User: The target is an RCK C-terminal domain-containing protein from Xanthomonadales.

Target sequence: MTGCASLGNPRSNERLGWVKAIIEGAAITDRATHPCVAPLGAGEITAHRWVVVGIPHGRYRRMHTVMLPDAITVAKGDRVLINTADCAVPLRRSE

Starting minibinder: DEAFLERVAREIDPDGFYENYDIIRRYVRRSGDPRLRRRLREKLRDWGFSEGDLEEFFAPDAAQ

A model of the two together, with the target as the first chain:
Amino acid sequence: MTGCASLGNPRSNERLGWVKAIIEGAAITDRATHPCVAPLGAGEITAHRWVVVGIPHGRYRRMHTVMLPDAITVAKGDRVLINTADCAVPLRRSE
Amino acid sequence: DEAFLERVAREIDPDGFYENYDIIRRYVRRSGDPRLRRRLREKLRDWGFSEGDLEEFFAPDAAQ
């Protein structure tokens, strides 16, 4: 059930997007507007780098700011998978 | 116009695409070229467009 491709698991809200930017936690403005940032304290925010991920939504796109796991390296334009409903699910690379 | 669409299909990134969404869609509709349409569809899917979003983007004008 915990597999990444299983129907009806927490990854059912997993979305493919692209890396728009990689930013330092200290550079994040408007913390309250970012669901994955807002609940964290300043120390935890600044201890990590963050990724702005663009996700298509028809003629619009939505931007999500998510934590970059220490073990993962991404660049602008890379495709990534994020869970838009669960900030605890870490960003991962998509091929 | 075909040169524009070929450049779009080959070179445009997601930011450029969204800044030019309506005009790209109009040019795709005018072109009628199935190869360009196929290439662009594949690129959009690769960026994460859902099948429903793709269907809407490529829908004929008369259906809109």

Expert: Every structure and binding outcome here is a prediction from a modelled interface, not a measurement.

User: Would D15A+D22Y likely compromise the binder's hold on the target?

Expert: Yes, the predicted hold weakens. In the starting design, binder Asp15 forms salt bridges with target Lys20 and Arg61, and binder Asp22 with target Arg59. Removing acids that face this basic patch is a plausible cost, though the mutant cannot be placed reliably and neither mutation is isolated.

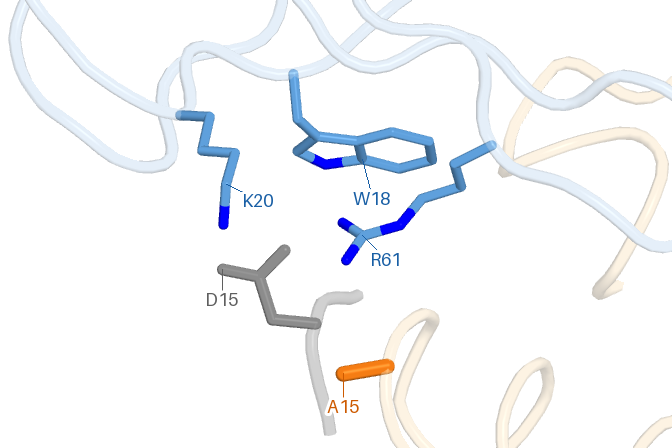
D15A, with the old side chain in gray, the new one in orange, and target Trp18, Lys20 and Arg61 in blue. Each close-up shows one of several predicted models, with close polar atoms joined by dashes; only those that persist from model to model count as bonds in the text.

User: Is it true that D22K+R45E would leave binding unaffected?

Expert: No, predicted binding drops. Binder Arg45 only grazes target Leu16, while Asp22 pairs with target Arg59. A lysine could repel that arginine, but the mutant's position is too uncertain to confirm this.

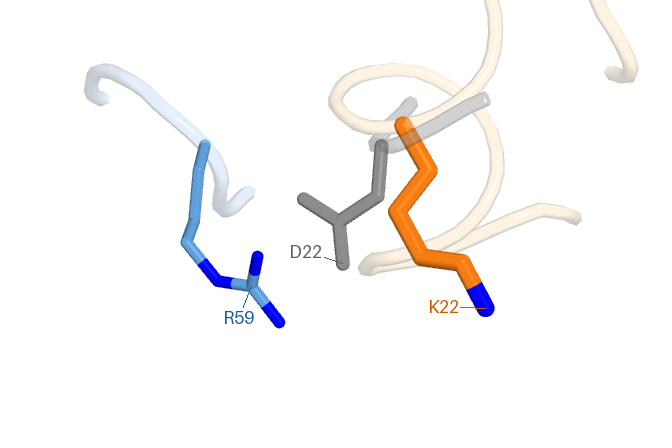
D22K, overlaid on the earlier pose beside target Arg59.

User: Does D15M+Y18F+Y21I+F49L make the association less stable?

Expert: Yes, the modelled association is less stable. Besides removing the charge of binder Asp15, this alters its aromatic contacts: Tyr18 against target Trp18 and Arg59 through Arg61, Tyr21 against target Gly58 and Arg59, and Phe49 against target Pro56. No dependable structure emerges, and the effects cannot be separated.

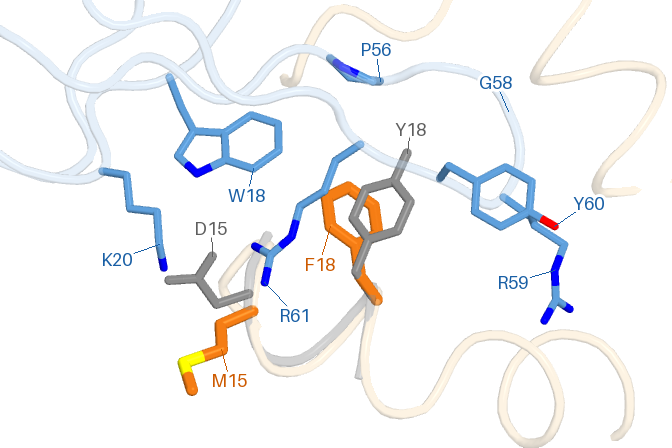
Y18F and D15M on the earlier pose, with target residues including Trp18, Lys20 and Arg61.

User: Would G48F likely loosen the binder's hold?

Expert: Yes, a looser hold is predicted. Binder Gly48 sits in a loop, brushing target Arg15, Leu16 and Pro56. A bulky ring may crowd this spot or restrict a backbone that needs glycine, although the new contacts are unclear.

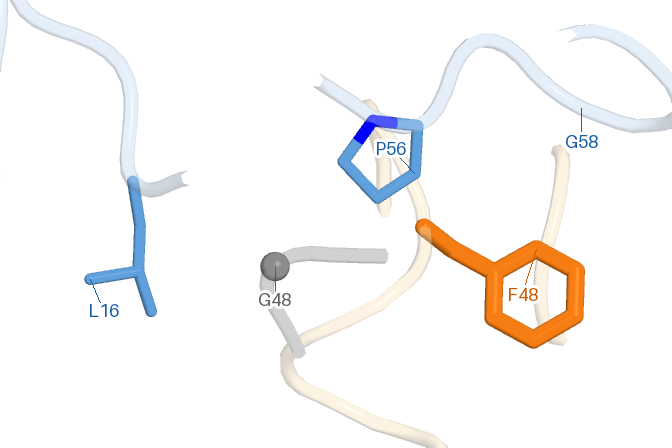
G48F on the earlier pose, with target Leu16, Pro56 and Gly58.

User: Would W47F+D53Q leave binding unaffected?

Expert: Yes, predicted binding is essentially unchanged. Binder Trp47 lightly touches target Leu16 through Trp18 and Pro56, and binder Asp53 hydrogen-bonds to the backbone of target Gly58. The replacements keep an aromatic ring and a polar group, but whether they make similar contacts is unresolved.

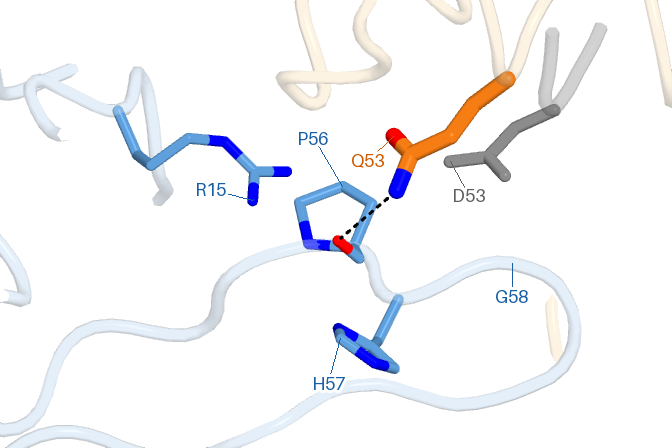
D53Q, with target Arg15, Pro56, His57 and Gly58.

User: Does P34R destabilize the association?

Expert: No, computed stability is about the same. Binder Pro34, in helix 3, has no consistent target contact, which may explain the indifference, though the mutant's placement is uncertain. The starting sequence remains the best design so far.

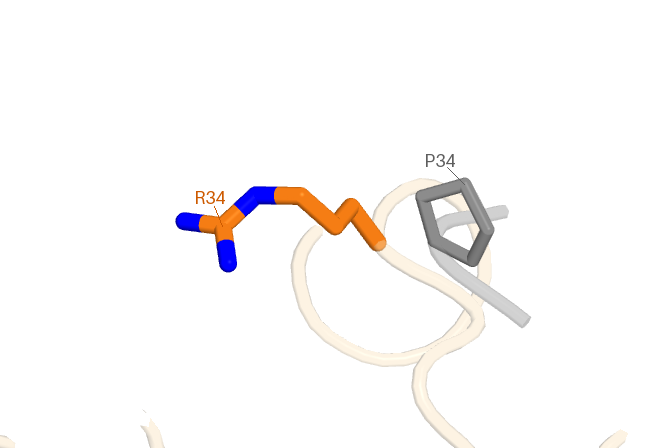
P34R, with no target residue near enough to draw.

User: Would D46S+E56I likely compromise the hold?

Expert: Unlikely; the hold is predicted to tighten. Binder position 46 trades its salt bridge and packing with target Arg79 for a backbone hydrogen bond to that residue. In binder helix 4, Ile56 rests against target Gly58, where Glu56 had no lasting contact, and Asp53 shifts its packing from target Gly58 to Pro56. The added nonpolar contact may help, but neither mutation is isolated. Both carry forward.

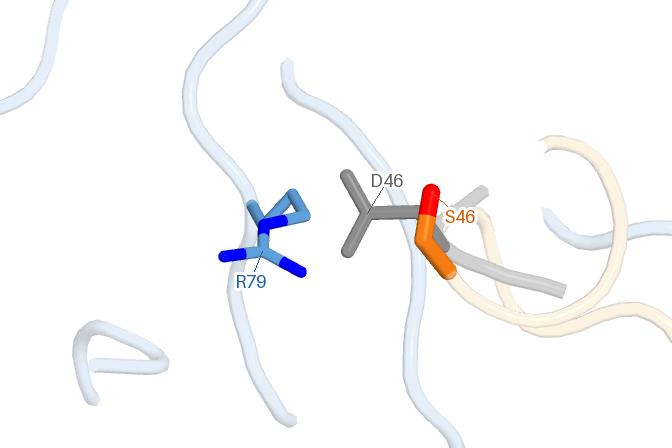
D46S, with target Arg79.

User: Is it true that adding W47F alone would leave binding unaffected?

Expert: No, predicted binding rises. In binder helix 3, Phe47 skims target Leu16 through Trp18 and Pro56, just as tryptophan did. Meanwhile, binder Asp53 and Ile56 lose their packing against target Pro56 and Gly58, respectively, so the contacts do not explain the gain. W47F joins the best design so far.

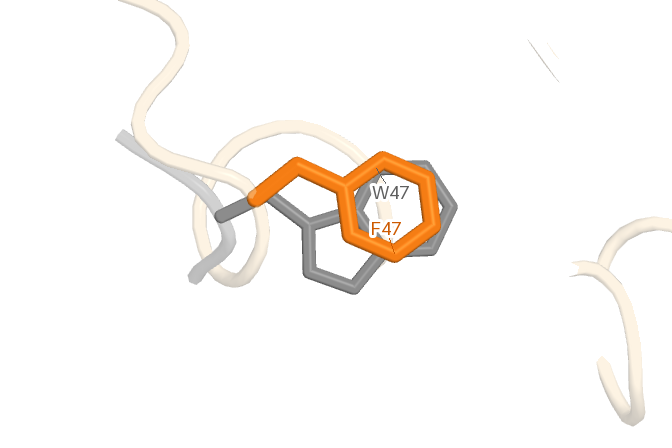
W47F, with no target residue close enough to show.

User: Does Y21F+G48Y make the association less stable?

Expert: Yes, it is predicted to be far less stable. Binder Tyr21, which lies against target Arg59, loses its hydroxyl, and binder Gly48 gains a ring near target Leu16 and Pro56. The mutant has no reliable placement, but the G48F result makes position 48 a reasonable suspect.

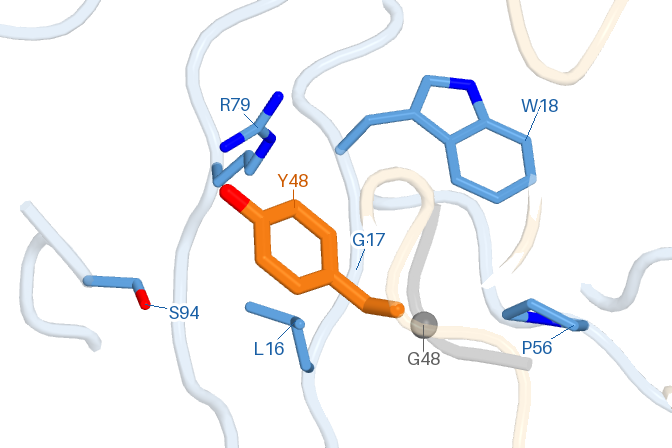
G48Y on the earlier pose, with target residues including Leu16, Trp18, Pro56 and Arg79.

User: Would Y18F likely weaken the hold?

Expert: Yes, the modelled hold weakens. The binder's ring still lies against target Trp18, Pro56, Arg59, Tyr60 and Arg61, but without the hydroxyl its hydrogen bonds to the backbone of target Gly58 and Tyr60 disappear. Binder Asp15 also loses its hydrogen bond and packing with target Trp18. These losses seem to outweigh relief from a like-charge encounter between binder Arg25 and target Arg59.

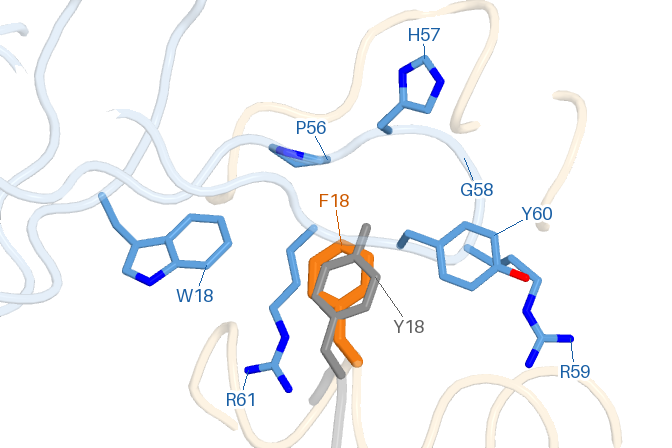
Y18F, with target Trp18 and Pro56 through Arg61.

User: Would D22L+F49N leave binding as it is?

Expert: No, predicted binding drops sharply. Leucine cannot reproduce the salt bridge from binder Asp22 to target Arg59, and asparagine lacks the ring that binder Phe49 lays against target Pro56. Either loss could matter, and no trustworthy structure distinguishes them.

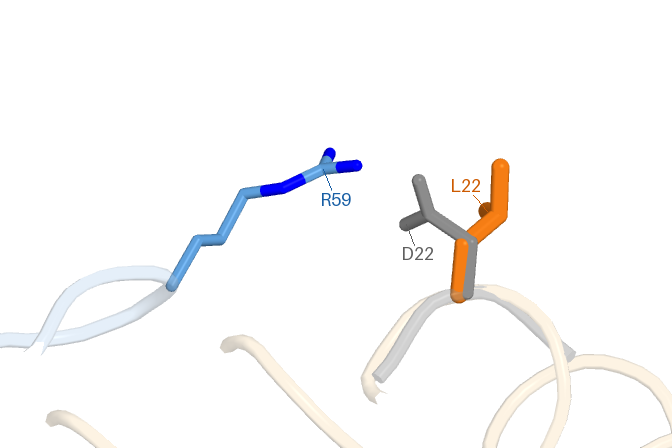
D22L on the earlier pose, with target Arg59.

User: Does R45V+F47N+G48S+F49Y destabilize the association?

Expert: Yes, computed stability falls greatly. This rewrites the end of binder helix 3 and the following loop, which face target Leu16 and Pro56. Losing the binder's Phe47 ring or Gly48 flexibility, or disturbing its Phe49 packing, could each contribute, but the new arrangement is uncertain.

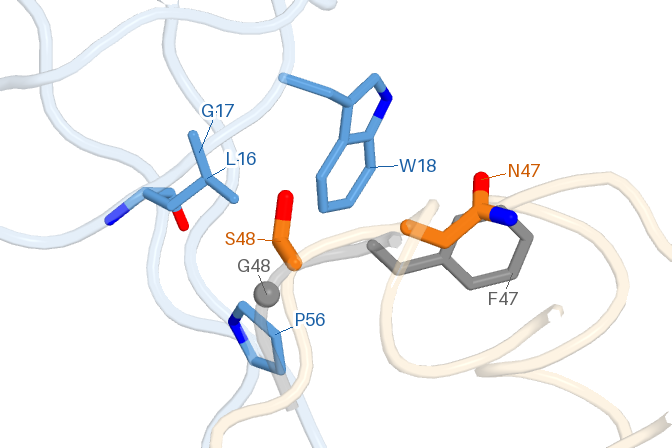
G48S and F47N, with target Leu16, Gly17, Trp18 and Pro56.

User: Would P14E+E19R+F47W+D53E likely compromise the hold?

Expert: Yes, a much weaker hold is predicted, with no clear binding geometry. Binder Pro14 becomes charged where it meets target Trp18, and binder Glu19 turns positive near target Arg61, possibly repelling it. The mutant also reverses W47F and lengthens binder Asp53, which bonds to the backbone of target Gly58.

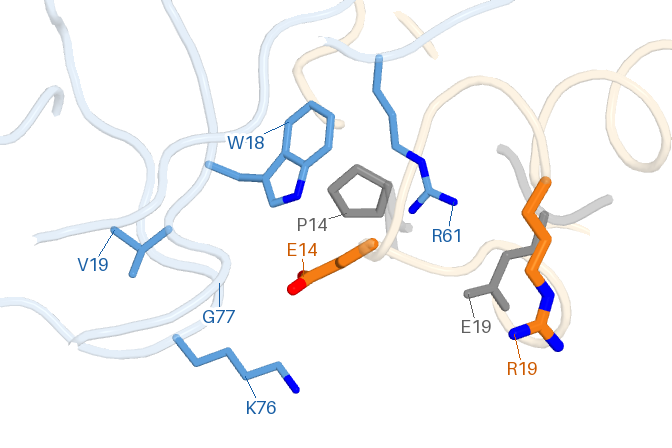
P14E and E19R on the earlier pose, with target residues including Trp18 and Arg61.

User: Is it true that P14V+D15M would leave binding unaffected?

Expert: No, predicted binding falls steeply. Binder Pro14 and Asp15 both nestle against target Trp18, and Asp15 also hydrogen-bonds to it and pairs with target Lys20 and Arg61. Methionine cannot supply that polar network, a likely cost, though valine may contribute and the new contacts are unknown.

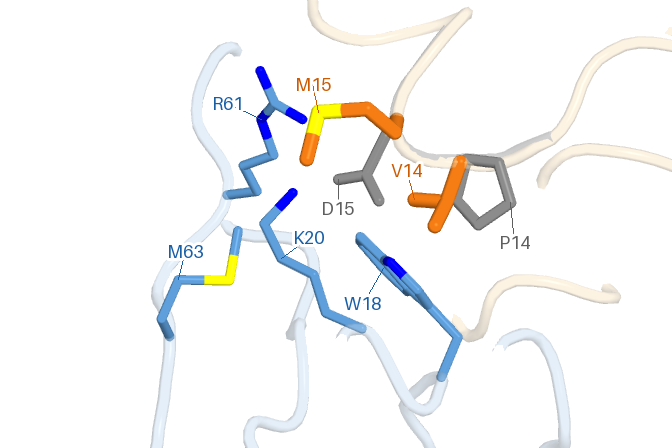
D15M and P14V on the earlier pose, with target Trp18, Lys20, Arg61 and Met63.

User: Does Y18F+E19D+R45E+S50I make the association less stable?

Expert: No, the modelled association becomes more stable. Binder Asp19 forms a salt bridge with target Arg61, which the longer Glu19 hardly touched. Binder Ile50 leans on target Arg15, where Ser50 had no regular contact. Binder Gly48 gains a backbone hydrogen bond to that same arginine, and binder Asp53 again meets target Pro56. Binder position 45 still just grazes target Leu16.

Binder Phe18 keeps its packing but gives up the tyrosine's hydrogen bonds. Since Y18F alone is unfavorable, the other mutations probably compensate for it. All four carry forward.

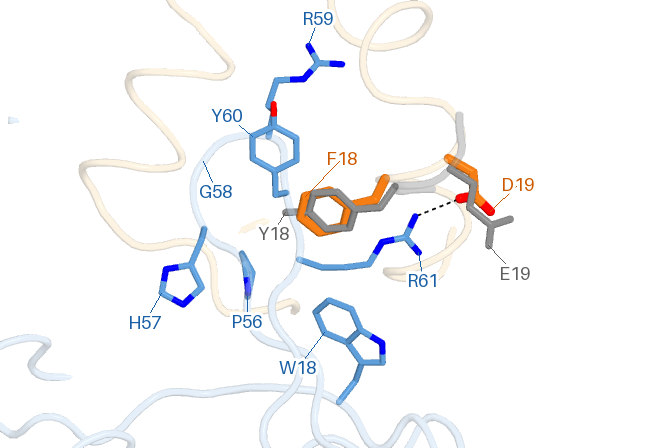
Y18F and E19D, with target Trp18 and Pro56 through Arg61.

User: Would P34R+E42R likely loosen the hold?

Expert: Yes, the predicted hold is far weaker. Neither position in binder helix 3 consistently touches the target beforehand, and the mutant cannot be placed with confidence, so contacts offer no explanation. Extra positive charge may suit this basic surface poorly, though P34R alone is about neutral in the starting design.

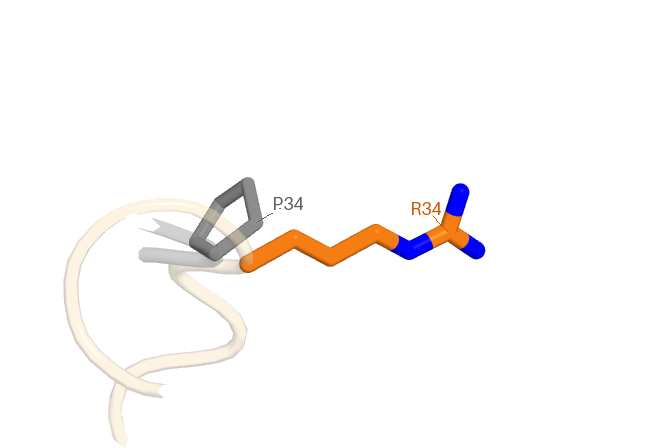
P34R on the earlier pose, with no target residue near enough to draw.

User: Would D15N+F18L leave binding unchanged?

Expert: No, a large drop is predicted. Asparagine removes the charge that binder Asp15 offers target Lys20 and Arg61. Leucine replaces the broad ring of binder Phe18, seated against target Trp18, Pro56 and Arg59 through Arg61. Both are plausible costs, though the resulting geometry is unclear.

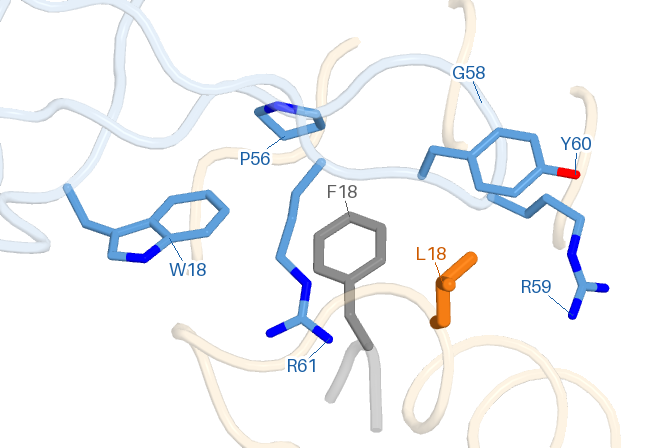
F18L on the earlier pose, with target Trp18, Pro56 and Gly58 through Arg61.

User: Does D1S+D22P make the association less stable?

Expert: No, it is predicted to become more stable, and both mutations are kept. Binder position 1 has no persistent target contact before or after. In binder helix 2, Pro22 gives up the salt bridge to target Arg59 without replacing it, so the contacts do not account for the gain. Proline might favor a useful backbone shape, but that is conjecture.

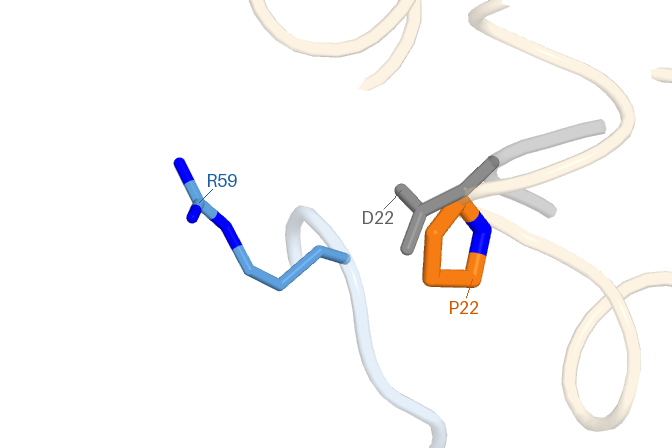
D22P, with target Arg59.

User: Which design is best overall, and what does this target want from a binder?

Expert: The best carries D1S+Y18F+E19D+D22P+R45E+D46S+W47F+S50I+E56I. It is predicted to bind far better than the start, with a confidently modelled interface.

Final sequence: SEAFLERVAREIDPDGFFDNYPIIRRYVRRSGDPRLRRRLREKLESFGFIEGDLEIFFAPDAAQ

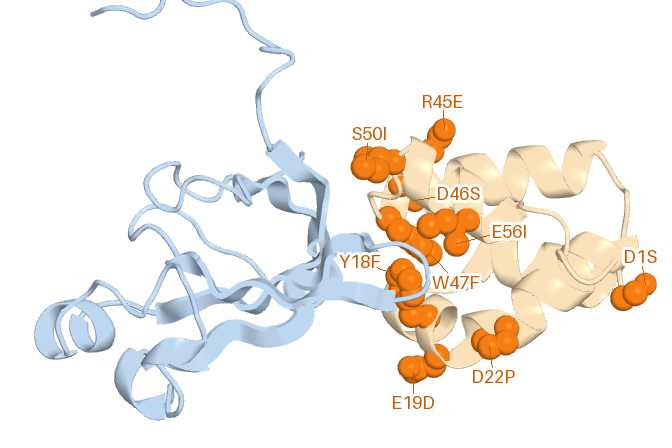
The final complex, with the target in pale blue, the binder in pale orange, and side chains that differ from the start as orange spheres.

The predictions favor acids and rings along binder helix 2. Its Asp15 pairs with target Lys20 and Arg61 and hydrogen-bonds to target Trp18, while its Asp19 also engages target Arg61. Binder Pro14 covers target Trp18, and binder Tyr21 lies along target Arg59. An aromatic ring at binder position 18 spans the site; the final design has phenylalanine, but the direct comparison favors tyrosine. An acid at binder position 22 is dispensable.

In the second patch, they favor phenylalanine over tryptophan at binder position 47, glycine at 48, and Phe49 against target Pro56. Binder Ile50 offers target Arg15 a nonpolar surface, while binder Asp53 forms a salt bridge with that arginine and a hydrogen bond to the backbone of target Gly58.

The clearest thing to avoid is bulk at binder position 48. On the less direct evidence of combined mutations, the predictions also disfavor neutralizing the binder's Asp15, replacing its Pro14 or Phe49, removing its ring at position 18, and turning its acids into bases against this arginine-rich surface.